# Side-chain changes in a minibinder against a bacterial SRPBCC domain-containing protein

The target is an SRPBCC domain-containing protein from bacteria.

Target sequence: MNVSSPNRVRHSYTQSLIASPEKVFPLLCPVRELDWARGWNPTMVRSHSGAAEADCVFTTPGTPDDTIWIITRHEPKQLRLEMAMVTPRRTVGKLEISLSGDGDNGTLAEVAYTHTSLGPAGDEFLQGFTHDWYQNFMEEWEAELNHYLSTGTKLPG

Starting minibinder: MSEAMRTYLALKAEFESIKGNAGKLTGEEHFMALYYLRSAVYREIVRVLNSPEVKADRGTLAKLRALKEEVRVLARDVAREMAKEREANQ

The predicted pose of the binder on its target:
């Protein structure tokens, strides 16, 4: 057994969403994301409520294997959501989301992903997990959410 | 003038045209404006930002990044106005 310094990258981004935190928070859910997130394709969800909740487990397609997620914190009143995700033989990650009101019936959503490499496949993934990539990823997420919040439909294309 | 700078100027002009009309739009016109910002401007900026020519041209890179931010903000503002219209019509 070897103990070593991690190969780990963290990025954070604050989204500006056009609806209140109380309207946004329920949409941050593996089931509800089917309504707004393009390409979101969970393969399994285990939940007592049928929605996001603490200890909810779900899977999404991944490479080299499907990604396994667990919701480790789900606190609607505090507007906090945290998940861990494992892509076997690639990475172990953490998603942290904090919502706050923006003073104008909108939401500031601070979204942070941290990934730790498990070996060569993870090292390769982290080389592509750049600041610019993350910023584009978060801006796409913001646009998808704001489109859904304004129209009730998924952003085309 | 470089090809990268010509591309920036073309994208900037298209953005300014959409922006100049955004305050006059309602309903379906807002939806189409938001779609054009996303499809005709934002996506093209991202594609050009990834090109080797632009990565090597720091001045043009900075301009394209600034334009991308302007597009993002305008798209959000259009979505907000569209949401207000929906709420007011309920």
């Amino acid at each position: 057994m070897n103990v070593s310094s991690p190969n780990r990258v963290r990025h954070s981004y604050t989204q500006s969403l056009i609806a209140s935190p109380e309207k946004v928070f329920p949409l941050l859910c593996p089931v509800r994301e089917l309504d707004w997130a393009r390409g979101w394709n969970p393969t399994m969800v285990r939940s007592h409520s049928g929605a996001a909740e603490a200890d909810c487990v779900f899977t999404t397609p991944g490479t080299p294997d499907d990604t396994i997620w667990i919701i480790t914190r789900h606190e609607p009143k505090q507007l906090r959501l945290e998940m861990a995700m494992v892509t076997p033989r690639r990475t172990v990650g953490k998603l942290e989301i904090s919502l706050s009101g923006d003073g104008d019936n909108g939401t500031l959503a601070e979204v942070a992903y941290t990934h730790t490499s498990l070996g060569p496949a993870g090292d390769e993934f982290l080389q592509g997990f750049t600041h610019d990539w993350y910023q584009n990823f978060m801006e796409e997420w913001e646009a998808e959410l704001n489109h859904y919040l304004s129209t009730g439909t998924k952003l085309p294309g | 003038m470089s090809e990268a700078m010509r591309t920036y100027l073309a994208l900037k002009a298209e953005f300014e045209s959409i922006k100049g009309n955004a305050g006059k739009l309602t309903g379906e016109e807002h939806f189409m404006a938001l779609y054009y910002l996303r499809s005709a401007v934002y996506r093209e900026i991202v594609r050009v930002l990834n090109s080797p020519e632009v990565k090597a041209d720091r001045g043009t890179l900075a301009k394209l990044r600034a334009l991308k931010e302007e597009v993002r903000v305008l798209a959000r503002d259009v979505a907000r106005e569209m949401a207000k219209e929906r709420e007011a019509n309920q």

All structures here are computed, as is every judgement of whether a mutation strengthens, weakens or maintains binding.

## 1. p.Arg72Val

With p.Arg72Val, predicted binding is much weaker than in the starting design, our first parent. Arg72, on binder helix 3, lies against target Glu139 and forms a salt bridge with target Glu142. Valine is short and uncharged, so it probably cannot serve this acidic patch. The variant cannot be docked reliably.

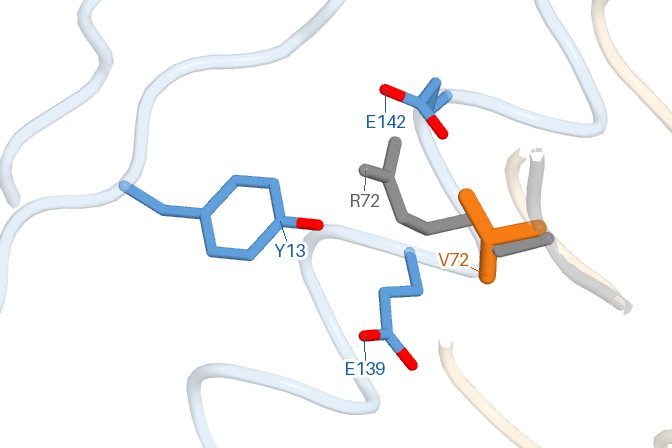
p.Arg72Val overlaid on the parent's pose near target Tyr13, Glu139 and Glu142, with the old side chain gray, the new one orange and target residues blue. Throughout, dashed lines are the polar contacts of just the one model drawn; the text counts only contacts that most of the models share.

## 2. p.Arg86Thr

The p.Arg86Thr variant is expected to be a far weaker binder. Further along helix 3, Arg86 hydrogen-bonds to the backbone of target Ser150 and rests on Ser150 and Thr151. Threonine can also donate a hydrogen bond but presumably lacks the reach, and no dependable binding mode emerges.

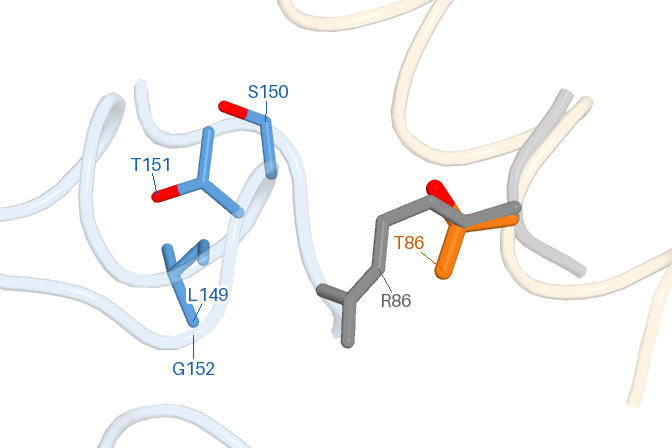
p.Arg86Thr beside target Leu149, Ser150, Thr151 and Gly152.

## 3. p.Glu69Ser/p.Arg80Val

For p.Glu69Ser/p.Arg80Val, predicted affinity is much lower. Both positions are on helix 3. Glu69 sits near the like-charged target Glu139, while Arg80 touches target Ile18 and pairs with target Asp102. Losing that salt bridge may outweigh any relief of repulsion, but the variant's placement is uncertain and the two effects cannot be separated.

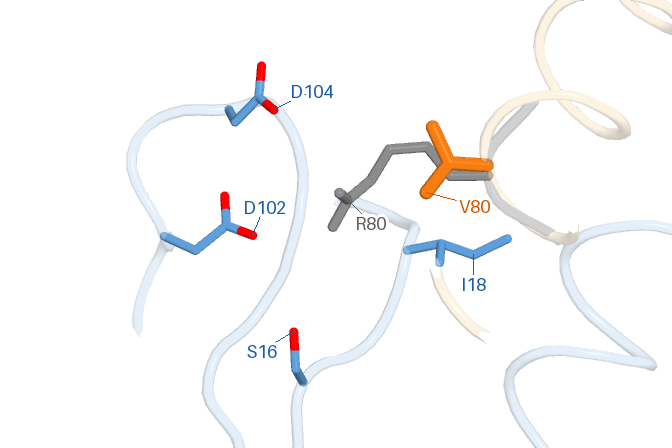
p.Arg80Val on the parent's pose, with target Ser16, Ile18, Asp102 and Asp104.

## 4. p.Glu69Lys/p.Arg80Ala

The modelled interaction gets far weaker with p.Glu69Lys/p.Arg80Ala. Lysine could in principle attract target Glu139, yet no convincing complex forms. This variant and the last both remove Arg80, which points to its loop contacts, although both also remove Glu69.

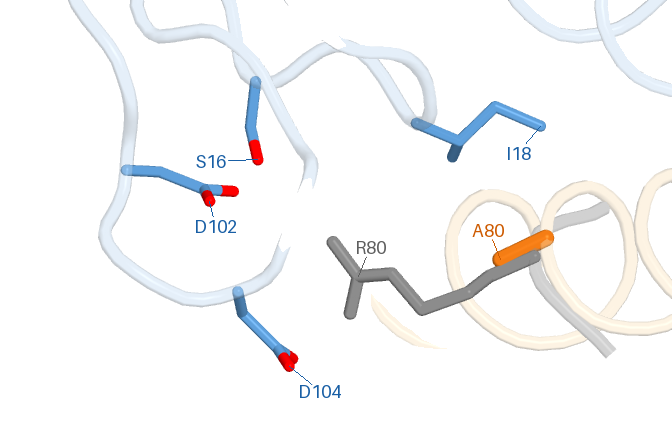
p.Arg80Ala on the parent's pose, with target Ser16, Ile18, Asp102 and Asp104.

## 5. p.Ala79Val/p.Met82Ala

Combining p.Ala79Val/p.Met82Ala makes predicted binding much weaker. On helix 3, Ala79 only grazes target Ile18, Asn146 and Ser150, while Met82 covers target Ser150 and Thr151. Alanine offers less packing surface than methionine, and β-branched valine suits helices poorly. Either could matter, and there is no trustworthy pose to decide between them.

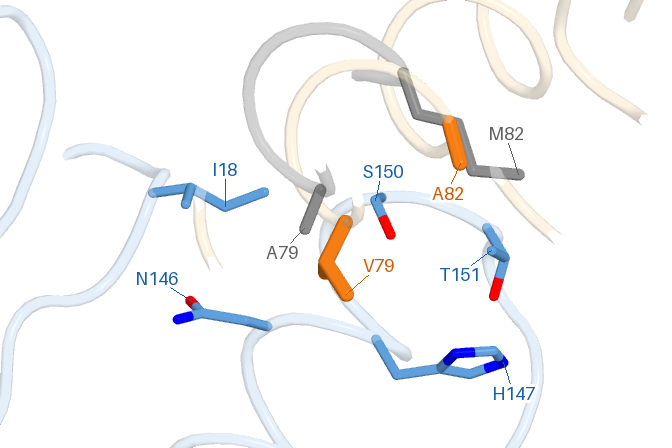
p.Ala79Val/p.Met82Ala on the parent's pose, with target Ile18, Asn146, His147, Ser150 and Thr151.

## 6. p.Met5Glu/p.Ala79Leu

Predicted affinity is higher with p.Met5Glu/p.Ala79Leu. Position 5, on helix 1, has no consistent target contact before or after. Leu79 reaches further than alanine, nestling against target Asn146, His147 and Ser150 and making a backbone hydrogen bond to Ser150. Binder Arg72 also gains packing on target Glu142. Better filling at 79 is the likelier explanation, though it is not isolated. This variant becomes the parent.

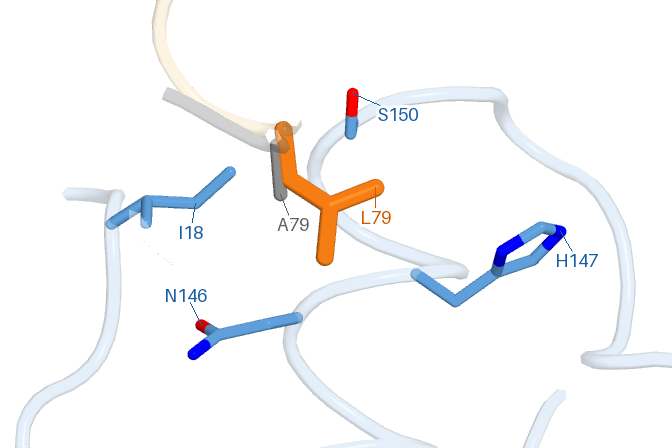
p.Ala79Leu among target Ile18, Asn146, His147 and Ser150.

## 7. p.Leu79Tyr

The modelled interaction gets stronger with p.Leu79Tyr. Tyrosine keeps the packing against target Asn146, His147 and Ser150 and extends it to Ile18, though the backbone hydrogen bond goes. Binder Arg72 now touches target Tyr13, and binder Arg80 adds a salt bridge to target Asp104. The broader coverage may explain the gain, and Tyr79 is carried forward.

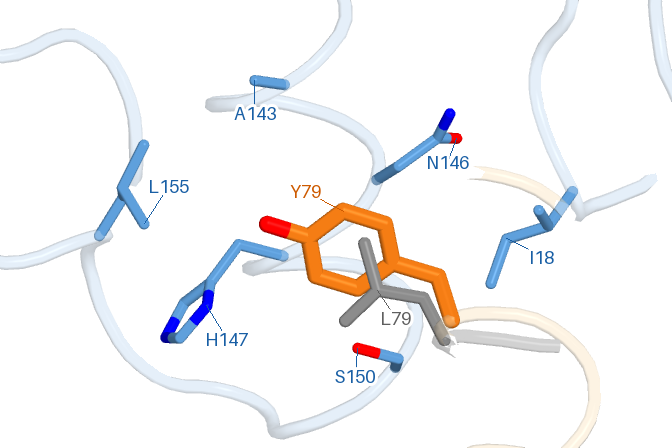
p.Leu79Tyr with target Ile18, Ala143, Asn146, His147, Ser150 and Leu155.

## 8. p.Tyr35Lys

With p.Tyr35Lys, the design is expected to be a much weaker binder. Tyr35, on helix 2, leans on target Pro156 in the starting design but has no persistent contact in the current parent. The variant has no well-defined pose, and the parent's contacts do not explain the loss.

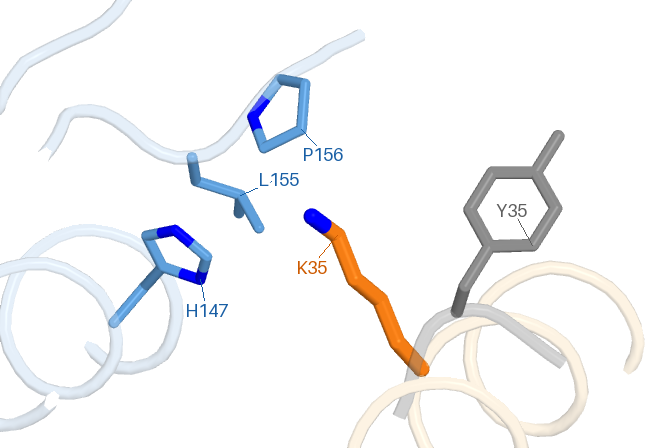
p.Tyr35Lys on the parent's pose, near target His147, Leu155 and Pro156.

## 9. p.Arg38Asn/p.Arg80Asp

Predicted binding is far weaker for p.Arg38Asn/p.Arg80Asp. Binder Arg38, on helix 2, forms a salt bridge with target Glu140 despite lying near the target's own Arg38. Binder Arg80 pairs with target Asp102 and Asp104. Asparagine removes a positive charge, and aspartate would face an acidic loop. Either could account for the failure to dock convincingly.

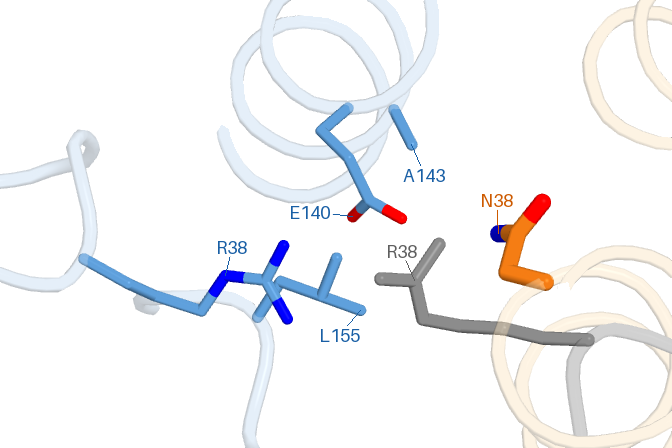
Binder p.Arg38Asn on the parent's pose, with target Arg38, Glu140, Ala143 and Leu155.

## 10. p.Leu49Glu/p.Glu70Gln

The p.Leu49Glu/p.Glu70Gln variant is expected to be a stronger binder. On helix 2, Leu49 has no lasting contact, whereas Glu49 touches target Asp132 despite their like charges. Position 70, on helix 3, makes no regular contact as either residue.

Other contacts rearrange. Binder Met32 settles onto target Leu155 and Pro156, and binder Tyr35 hydrogen-bonds to target Arg38. Binder Tyr42 and Val46 let go of target Glu139 and Asn136, respectively. The mutated residues' own contacts do not explain the gain, which may be indirect. Both mutations enter the parent.

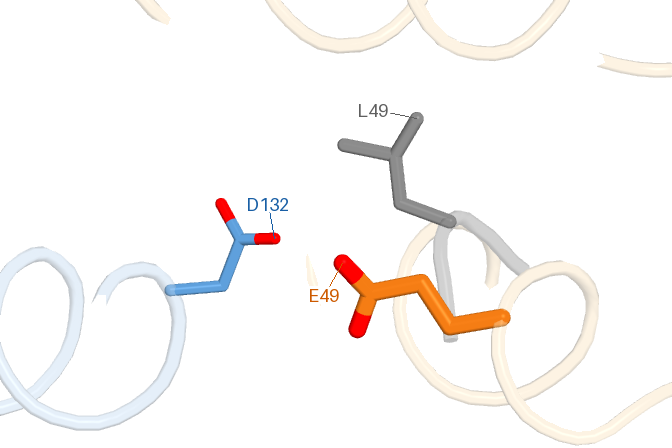
p.Leu49Glu near target Asp132, with the old binder overlaid on the new pose.

## 11. p.Arg65Gln/p.Arg72Tyr

Predicted affinity drops sharply with p.Arg65Gln/p.Arg72Tyr. On helix 3, Gln65 hydrogen-bonds to target Asp132 where arginine made a salt bridge. Tyr72 preserves the hydrogen bond to target Tyr13 and the packing on Glu139, and it touches and hydrogen-bonds to Glu142, but that salt bridge is gone too. Elsewhere, contacts are both gained and lost. The result suggests that neutral hydrogen bonds replace charge pairs poorly here, without showing which mutation costs more.

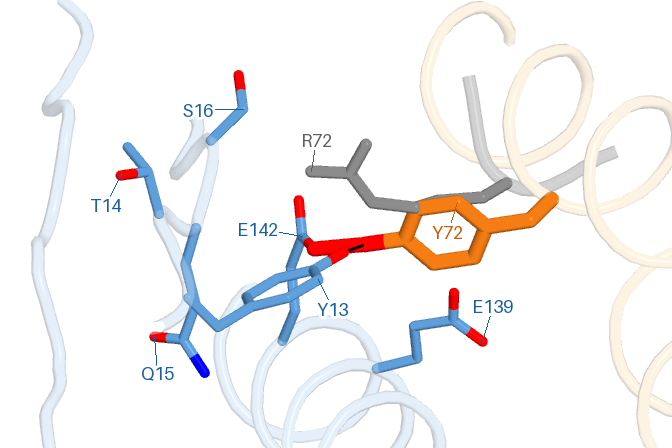
p.Arg72Tyr with target Tyr13, Thr14, Gln15, Ser16, Glu139 and Glu142.

## 12. p.Arg38Ile/p.Arg80Lys

The modelled interaction gets much weaker with p.Arg38Ile/p.Arg80Lys. In this parent, binder Arg38 hydrogen-bonds to target Asn136 and forms salt bridges with Glu139 and Glu140, while binder Arg80 only brushes target Ile18 and Asp104. Neither replacement holds a contact. The binder shifts, and its Tyr35 loses hydrogen bonds to target Arg38 and Glu140. Since lysine keeps the charge at a lightly engaged position, nonpolar Ile38 is the likelier cause.

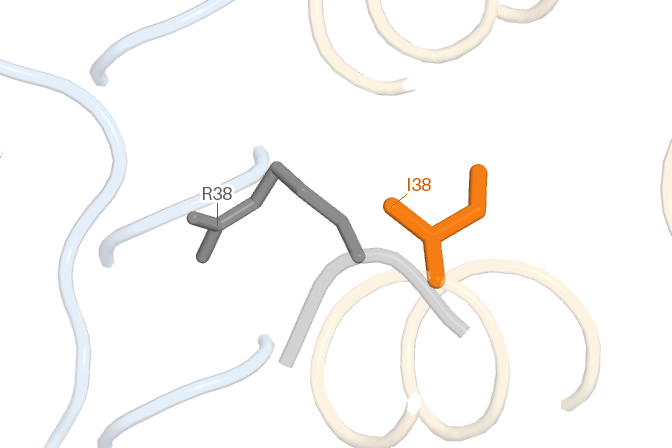
p.Arg38Ile, with the old binder overlaid on the new pose and no target residue near enough to draw.

## 13. p.Arg65Glu/p.Lys68Leu

For p.Arg65Glu/p.Lys68Leu, predicted binding is far weaker. On helix 3, Arg65 pairs with target Asp132 and Lys68 with target Glu139. One charge is reversed, the other removed, and neither new residue engages the target. The binder moves, bringing its Glu28 to target His147, Ser150 and Thr151, which apparently cannot make up for the lost salt bridges.

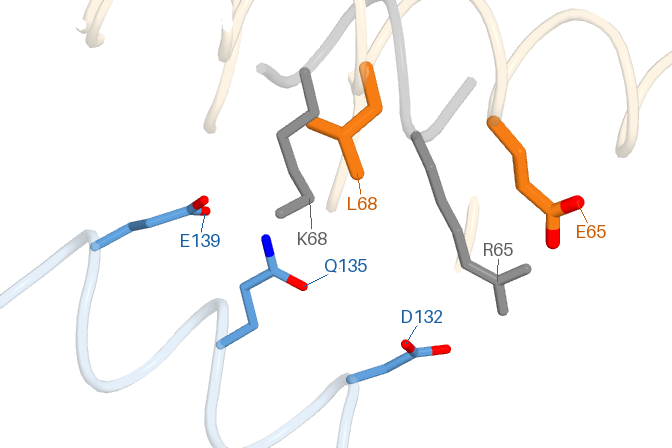
p.Arg65Glu/p.Lys68Leu with target Asp132, Gln135 and Glu139.

## 14. p.Arg38Tyr

On its own, p.Arg38Tyr gives much lower predicted affinity. Tyrosine is large and can hydrogen-bond, but it cannot form arginine's salt bridges with target Glu139 and Glu140, and no reliable pose is found. Together with the asparagine and isoleucine variants, this suggests that binder position 38 needs a long, positive side chain.

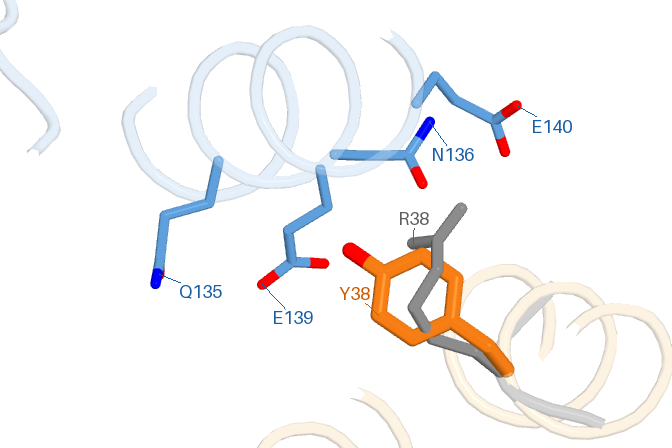
p.Arg38Tyr on the parent's pose, with target Gln135, Asn136, Glu139 and Glu140.

## 15. p.Phe31Tyr/p.Lys68Gln

A far weaker binder is expected from p.Phe31Tyr/p.Lys68Gln. Phe31, on helix 2, rests against target His147 and Thr151, where an added hydroxyl might be hard to accommodate. Glutamine at 68 gives up the charge that pairs with target Glu139. The docking is uncertain, and neither mutation can be singled out.

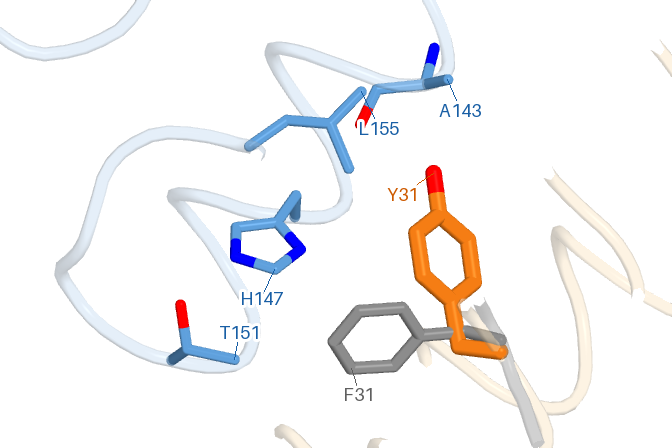
p.Phe31Tyr on the parent's pose, with target Ala143, His147, Thr151 and Leu155.

## 16. p.Tyr79Leu

With p.Tyr79Leu, predicted binding is stronger. Leucine gives up target Ile18, keeps Asn146, His147 and Ser150, and restores the backbone hydrogen bond to Ser150. Binder Glu28 gains a hydrogen bond to target His147, and binder Tyr42 replaces Glu49 in packing against target Asp132.

This reverses the mutation in variant 7, but the parent now carries Glu49 and Gln70. The preference between leucine and tyrosine may therefore depend on the surrounding sequence. Leu79 is kept.

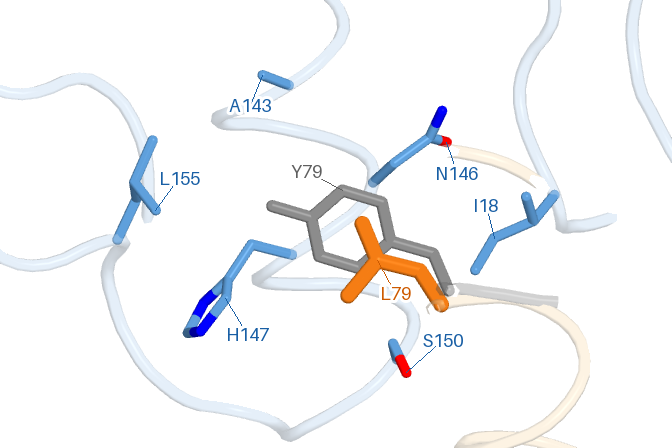
p.Tyr79Leu with target Ile18, Ala143, Asn146, His147, Ser150 and Leu155.

## What the predictions favor

The best design is variant 16, which carries p.Met5Glu/p.Leu49Glu/p.Glu70Gln/p.Ala79Leu relative to the start. Its predicted binding is far stronger than the starting design's, and its interface is modelled with confidence.

Final sequence: MSEAERTYLALKAEFESIKGNAGKLTGEEHFMALYYLRSAVYREIVRVENSPEVKADRGTLAKLRALKEQVRVLARDVLREMAKEREANQ

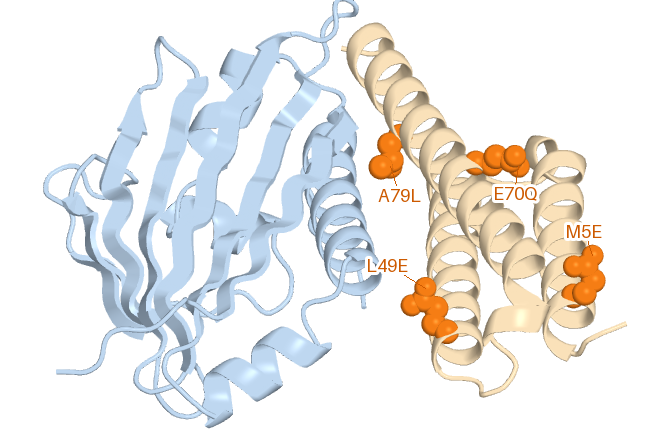
The final complex, with the target pale blue, the binder pale orange and side chains that differ from the start as orange spheres.

The predictions favor long, positive side chains on binder helices 2 and 3, facing the target's acidic residues. Binder Arg38 meets target Glu139 and Glu140, and binder Arg72 meets target Glu142. Single mutations support both. Binder Arg65, Lys68 and Arg80 pair with target Asp132, Glu139 and Asp102, respectively, although they are only tested in double mutants.

Around target Asn146, His147, Ser150, Leu155 and Pro156, the models favor bulky, largely nonpolar side chains, supplied by binder Phe31, Met32, Tyr35 and Leu79. Position 79 takes leucine or tyrosine, with leucine preferred in the final sequence. Tyr35 also hydrogen-bonds to target Arg38 and Glu140, while binder Arg86 reaches target Thr151.

The changes to avoid, by these predictions, are neutralizing or reversing the interface's positive charges, shortening Arg86 to threonine, and replacing Tyr35 with lysine. Nearby like charges need not be removed on sight: binder Glu49 and Glu69 both remain close to acidic target residues in the best design.